# Substitutions in a minibinder against dihydroneopterin aldolase

The target is dihydroneopterin aldolase, an enzyme of folate biosynthesis, from a Rhodospirillaceae bacterium. Its binding site comprises an exposed β-strand, a neighboring strand, a helix and nearby loops.

Target sequence: MADIVTKLFLEDLEVLVDIGIHDFEINKPQRLQISVSVSLDPAQIDDADEIGATFDYDFIRSEIKELVGSRRFNLQETLCRLILEKITIEKSVVGATVTTKKIDVYPDCAGVGVQMTYTA

Starting binder sequence: MKKKKEVEVEVSQSAKTKKGKNITLTMWFYRNKELEGDSEEEIEEKLEEFEEERRKELRKRVEATMKEILSQ

Structure prediction before any mutation:
Amino acid sequence: MADIVTKLFLEDLEVLVDIGIHDFEINKPQRLQISVSVSLDPAQIDDADEIGATFDYDFIRSEIKELVGSRRFNLQETLCRLILEKITIEKSVVGATVTTKKIDVYPDCAGVGVQMTYTA
Amino acid sequence: MKKKKEVEVEVSQSAKTKKGKNITLTMWFYRNKELEGDSEEEIEEKLEEFEEERRKELRKRVEATMKEILSQ
Repeated sequence: MADIVTKLFLEDLEVLVDIGIHDFEINKPQRLQISVSVSLDPAQIDDADEIGATFDYDFIRSEIKELVGSRRFNLQETLCRLILEKITIEKSVVGATVTTKKIDVYPDCAGVGVQMTYTA
Repeated sequence: MKKKKEVEVEVSQSAKTKKGKNITLTMWFYRNKELEGDSEEEIEEKLEEFEEERRKELRKRVEATMKEILSQ
């Protein structure tokens, strides 16, 4: 029987990020939607029903907000990579997907996005 | 003649890290683009050219980012 894999989702977290290389983007924060999916190793999950016994989405949300507030970014792929790195440090994580999408792009653009998937 | 075309381009690359973990990076571009030409064939040729230029650009970005990831 295949092992059960627990997935946590944080979908479409909207943040304001100072991001982009064009002059009109510098110091003009843009809306990004960030989504995260995390797959957890069942052997690393505590059986106890206790706060702090398990990796959770509050941690992910907090780390993302701290990161985007800490600096300016040139590229979405840099932000996406750094988020993925912070998540995959946790030992219980056996897979993760991070997606970023700029919402406030040019008036004639539907969107530009970056997605990174890590699989242990 | 003028036609609005939906441009959708996606580039993906996968690799294994030094620890043997799998990484997949996907980037996509989506835009509505107005193209002008004397015929449907000319408009389609311009669309393909625009898509190919965007694809080349995305490949460079994906490759650069993957190289950075794998150097860690």

All structures and binding outcomes here are computed predictions, and none has been measured.

The binder's second strand pairs with the target strand running from G111 to T119, while the binder's helix meets target E77 and R81. The binder has 72 residues, so any higher number belongs to the target. Each mutant is built from and compared with the template, the best design so far.

## Y30E

Binder Y30, on the pairing strand, makes a backbone hydrogen bond with target G111. With glutamate here, predicted affinity rises, and the mutant becomes the template. E30 only grazes G111 in this model, so the contacts do not explain the gain.

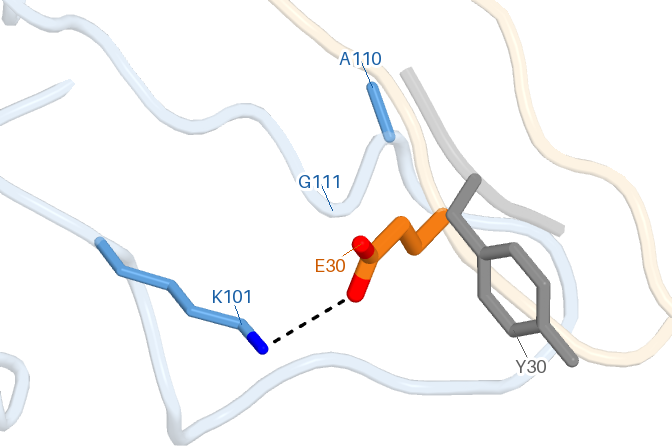
Y30E near target K101, A110 and G111, with the old side chain gray, the new one orange and target residues blue. In every panel, a dashed line is a polar contact in that particular model; some don't hold up in repeat predictions, and the text doesn't count them.

## I23Q + E30D

On the same strand, I23 rests against target Y118, and E30 lies lightly against G111. Predicted affinity falls sharply, and no reliable bound structure emerges. Polar glutamine may cover the tyrosine ring poorly, but its effect cannot be separated from that of the shorter acid at position 30.

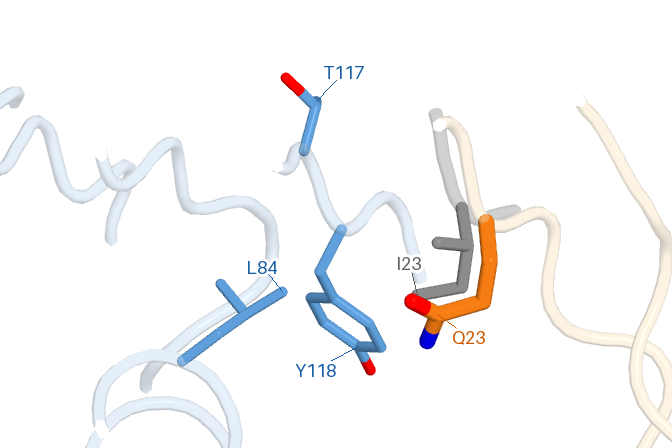
I23Q with target L84, T117 and Y118.

## W28Y

Midway along the pairing strand, W28 covers target T99, G113, V114 and Q115 and shares a backbone hydrogen bond with G113. Tyrosine brings a large fall in predicted affinity. The binder's placement becomes uncertain, plausibly because a single ring cannot span the surface that the indole covers.

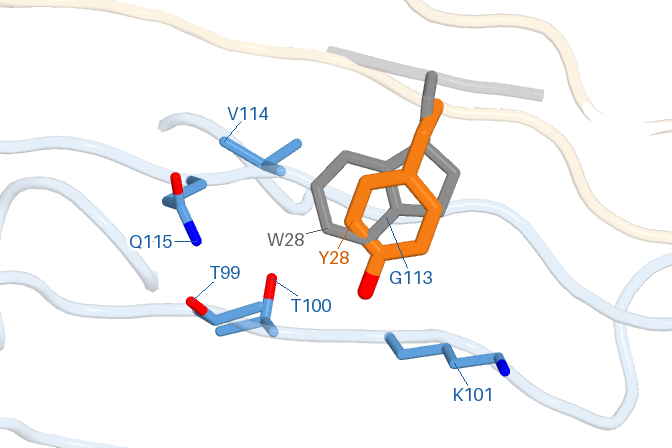
W28Y with target T99, K101 and G113 to Q115.

## T26L + T65H

Strand residue T26 pairs with the backbone of target Q115, and helix residue T65 contacts E77. Predicted affinity falls far below the template's, leaving no dependable complex to inspect. Leucine favors strands less than threonine does, and histidine may crowd E77; either could contribute.

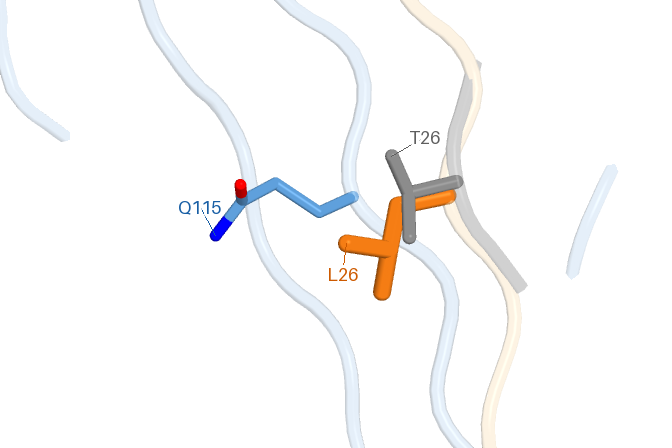
T26L beside target Q115.

## L58F

L58, in the binder's helix, has no stable contact with the target. Predicted affinity falls with phenylalanine. F58 reaches target V112 and binder K21 gains a hydrogen bond to Y118, but binder M27 loses its contact with E77. The larger ring may make its new contact at the expense of existing packing.

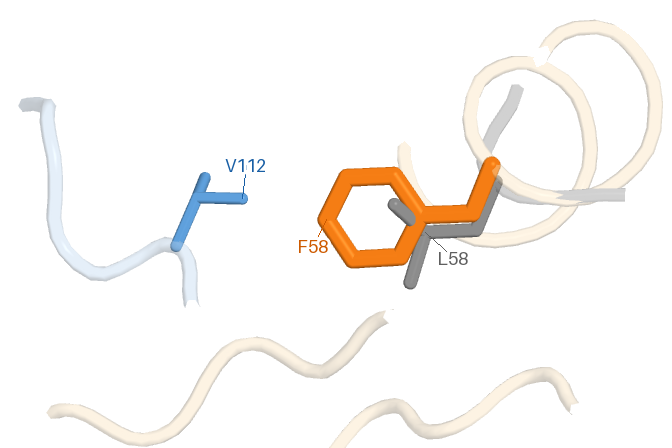
L58F beside target V112.

## N22K + W28F

N22 pairs with the backbone of target T119, while W28 lies across the patch around T99 and G113. The fall in predicted affinity is steep, and the binding mode is unresolved. Loss of the indole is a likely cause, given W28Y, though N22K may add to it.

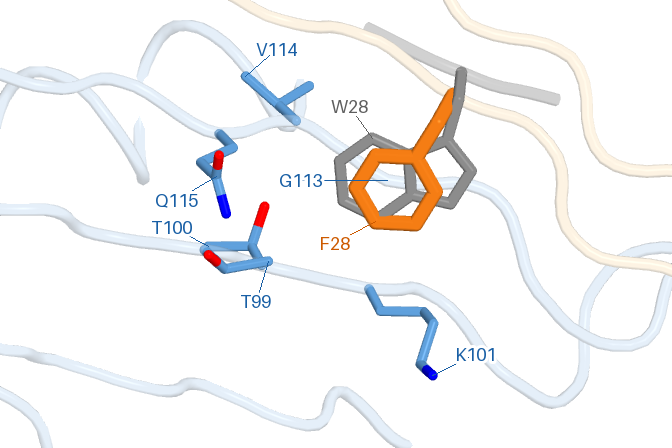
W28F with target T99, K101 and G113 to Q115.

## M27H

From the pairing strand, M27 contacts target E77 and V114. Predicted affinity falls greatly, and the binder cannot be placed with confidence. A flexible, nonpolar chain probably fits between the target's helix and strand better than a rigid, polar ring.

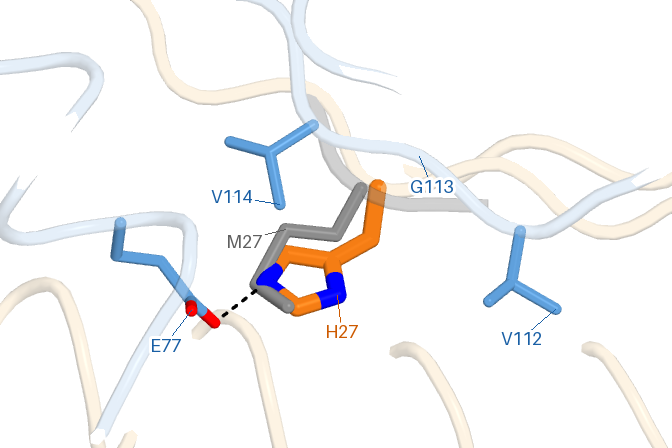
M27H with target E77 and V112 to V114.

## R61D

Helix residue R61 forms a salt bridge with target E77. Reversing its charge causes a severe fall in predicted affinity. No trustworthy arrangement remains, but aspartate would be expected both to lose the bridge and to repel E77.

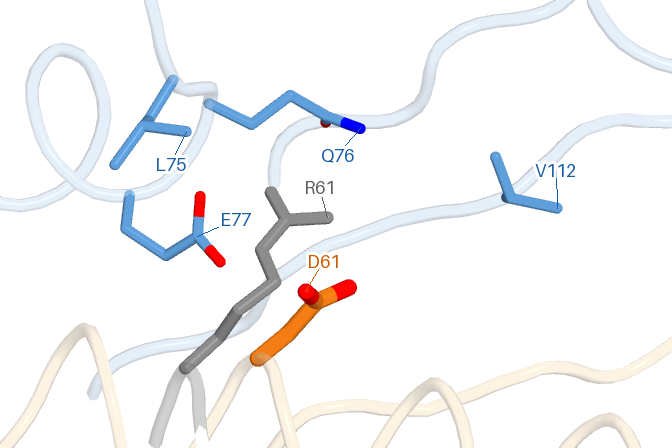
R61D with target L75, Q76, E77 and V112.

## W28F + R31G

W28 covers target T99 and G113 to Q115, and R31, further along the strand, leans on target loop residue D108. Predicted affinity falls. F28 keeps the backbone bond and most of the packing, exchanging Q115 for K101. G31 only brushes A110, and binder K21 gains a hydrogen bond to Y118. The smaller ring may be responsible, although the pair does not isolate it.

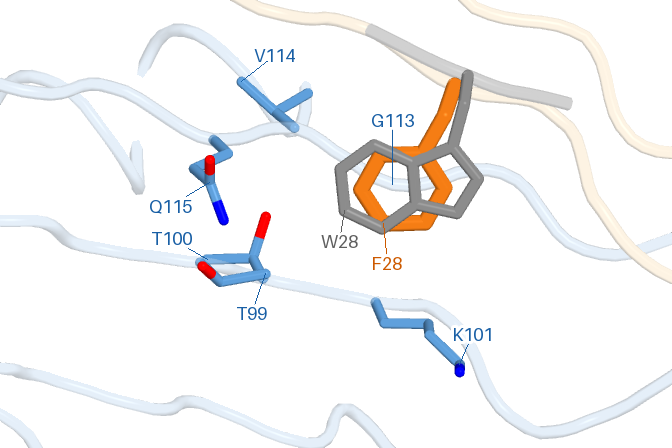
W28F amid target T99, K101, G113, V114 and Q115.

## L25M + F29I

Both positions lie on the pairing strand, L25 against target M116 and F29 against A110 and V112. Predicted affinity rises, and both substitutions join Y30E in the template. M25 keeps M116 and also reaches E77, which binder R61 now packs against as well. I29 makes only light contact with A110 to V112. Methionine's longer reach may improve the fit around E77, but F29I could also contribute.

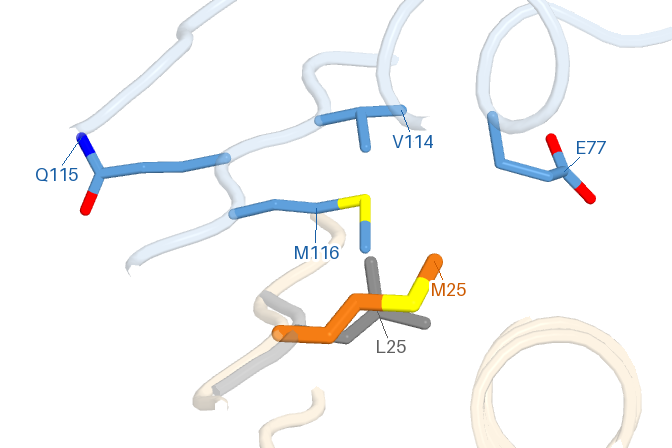
L25M with target E77 and V114 to M116.

## R61Y

R61 now offers target E77 both packing and a salt bridge. With tyrosine, predicted affinity falls steeply and the complex is poorly defined. Since both an acid and a neutral ring fare badly, arginine's positive charge probably matters.

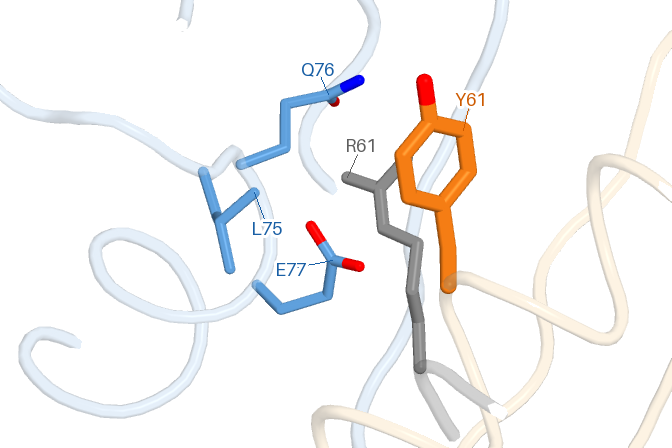
R61Y with target L75, Q76 and E77.

## A15G + R31G

A15, on the binder's first strand, has no persistent target contact. R31 in this template touches target A110 and hydrogen-bonds to the backbone of C109. Predicted affinity rises, so both glycines are carried forward. G15 still makes no lasting contact and G31 merely skims A110, which leaves the gain unexplained. The result does suggest that W28F was the costly half of W28F + R31G, although the template differed.

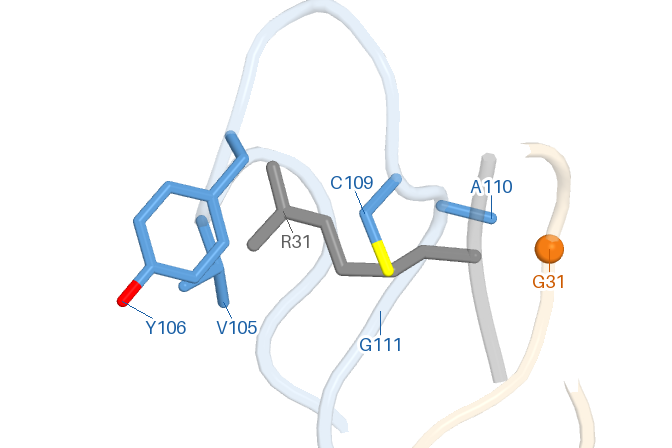
R31G with target V105, Y106 and C109 to G111.

## W28Y on the current template

W28 now contacts target K101 as well as T99 and G113 to Q115. On substitution with tyrosine, predicted affinity falls. Y28 retains only its packing and backbone bond with G113. Elsewhere, binder N22 gains packing against T119, and binder K21 loses A120. The shrunken footprint supports the inference that this patch favors tryptophan's breadth.

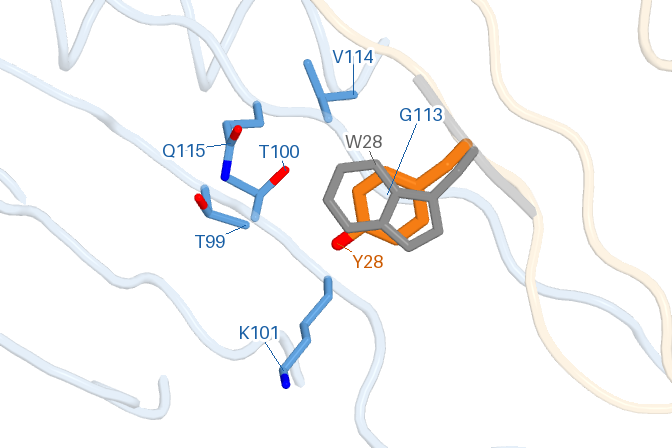
W28Y amid target T99, K101, G113, V114 and Q115.

## E30I + K33L

In this template E30 makes a backbone hydrogen bond with target G111, and K33, further along the strand, just reaches D108. Predicted affinity falls for this pair. I30 keeps the bond and L33 settles against D108, while the salt bridge from binder E68 to target R81 disappears. That distant loss may matter, as may placing a nonpolar group against an acid.

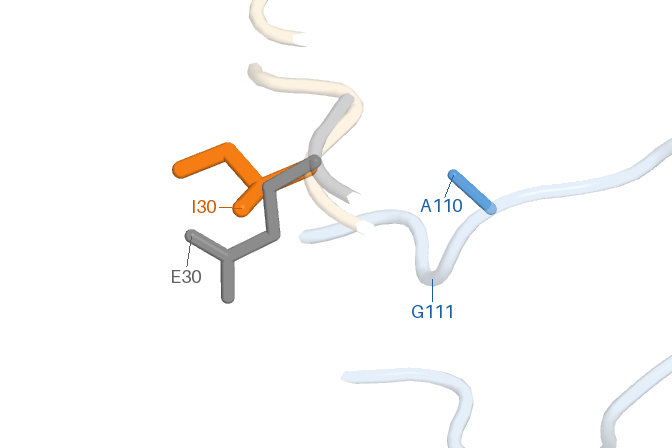
E30I beside target A110 and G111.

## I23V + N32S

I23 sits against target Y118, and strand residue N32 loosely borders D108 to A110. Predicted affinity is essentially unchanged, and the template is kept. V23 touches T117 and Y118 lightly, while S32 has the same faint contacts as asparagine. Position 23 appears to tolerate a smaller side chain that remains nonpolar.

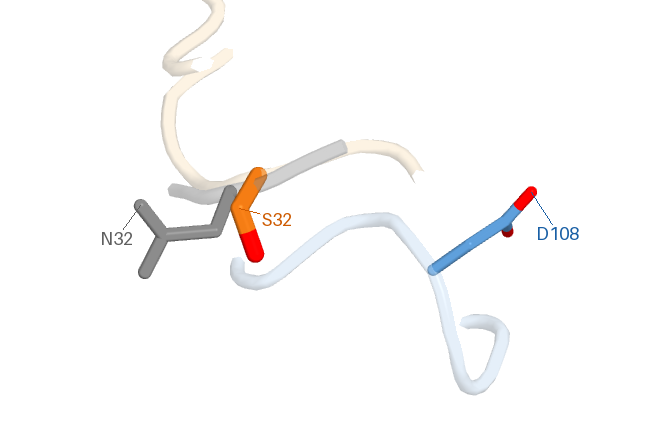
N32S beside target D108.

## M25L + K33L

M25 spans target E77 and M116, and K33 grazes D108. Predicted affinity falls, so the template stands. L25 holds M116 but loses E77, and L33 makes marginal contact with P107. This fits a benefit from methionine's reach, but K33L occurs in two weaker mutants and may itself be costly.

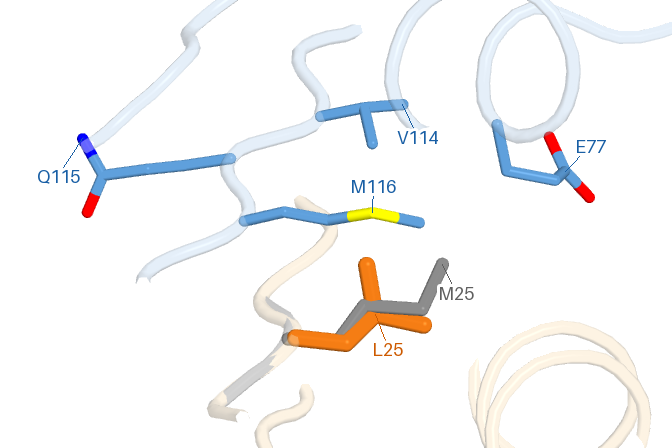
M25L with target E77 and V114 to M116.

## The resulting design

The best design is A15G + L25M + F29I + Y30E + R31G. Its predicted affinity is far above that of the start, and its interface is modelled with confidence.

Final sequence: MKKKKEVEVEVSQSGKTKKGKNITMTMWIEGNKELEGDSEEEIEEKLEEFEEERRKELRKRVEATMKEILSQ

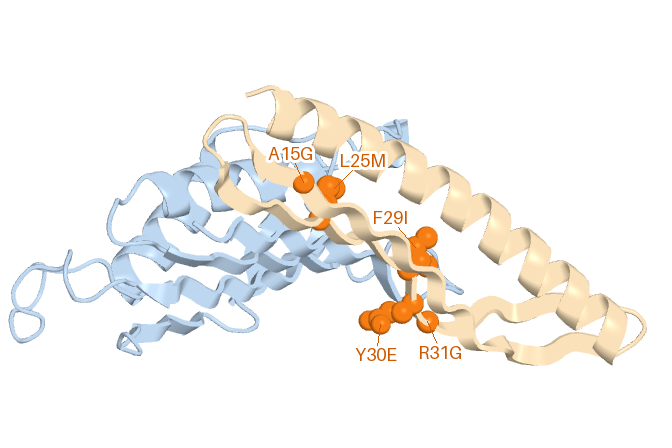
The whole final complex, with the target pale blue, the binder pale orange and side chains that differ from the start as orange spheres.

## What the target wants from a binder

The predictions favor a binder strand whose positions 22, 24, 26, 28 and 30 pair through the backbone with target T119, T117, Q115, G113 and G111. On that strand, tryptophan is preferred at 28, covering T99, K101 and G113 to Q115. Flexible, nonpolar methionines suit 25 and 27, reaching from M116 and V114 to E77, although only 27 was varied alone. An aliphatic residue at 23 and the long chain of K21 cover target Y118.

On the binder's helix, the predictions favor arginine at 61 opposite target E77. The best model also keeps T65 against E77, E68 bridged to R81, and I69 against R81 and M116, none of them tested alone. Positions 31 and 32 appear to need little side-chain contact with the target.

The predictions argue against smaller rings at 28, histidine at 27, loss of the positive charge at 61 and phenylalanine at 58. Glutamine at 23, leucine at 26 or 33, aspartate or isoleucine at 30, and histidine at 65 are also suspect, though the evidence comes only from paired substitutions.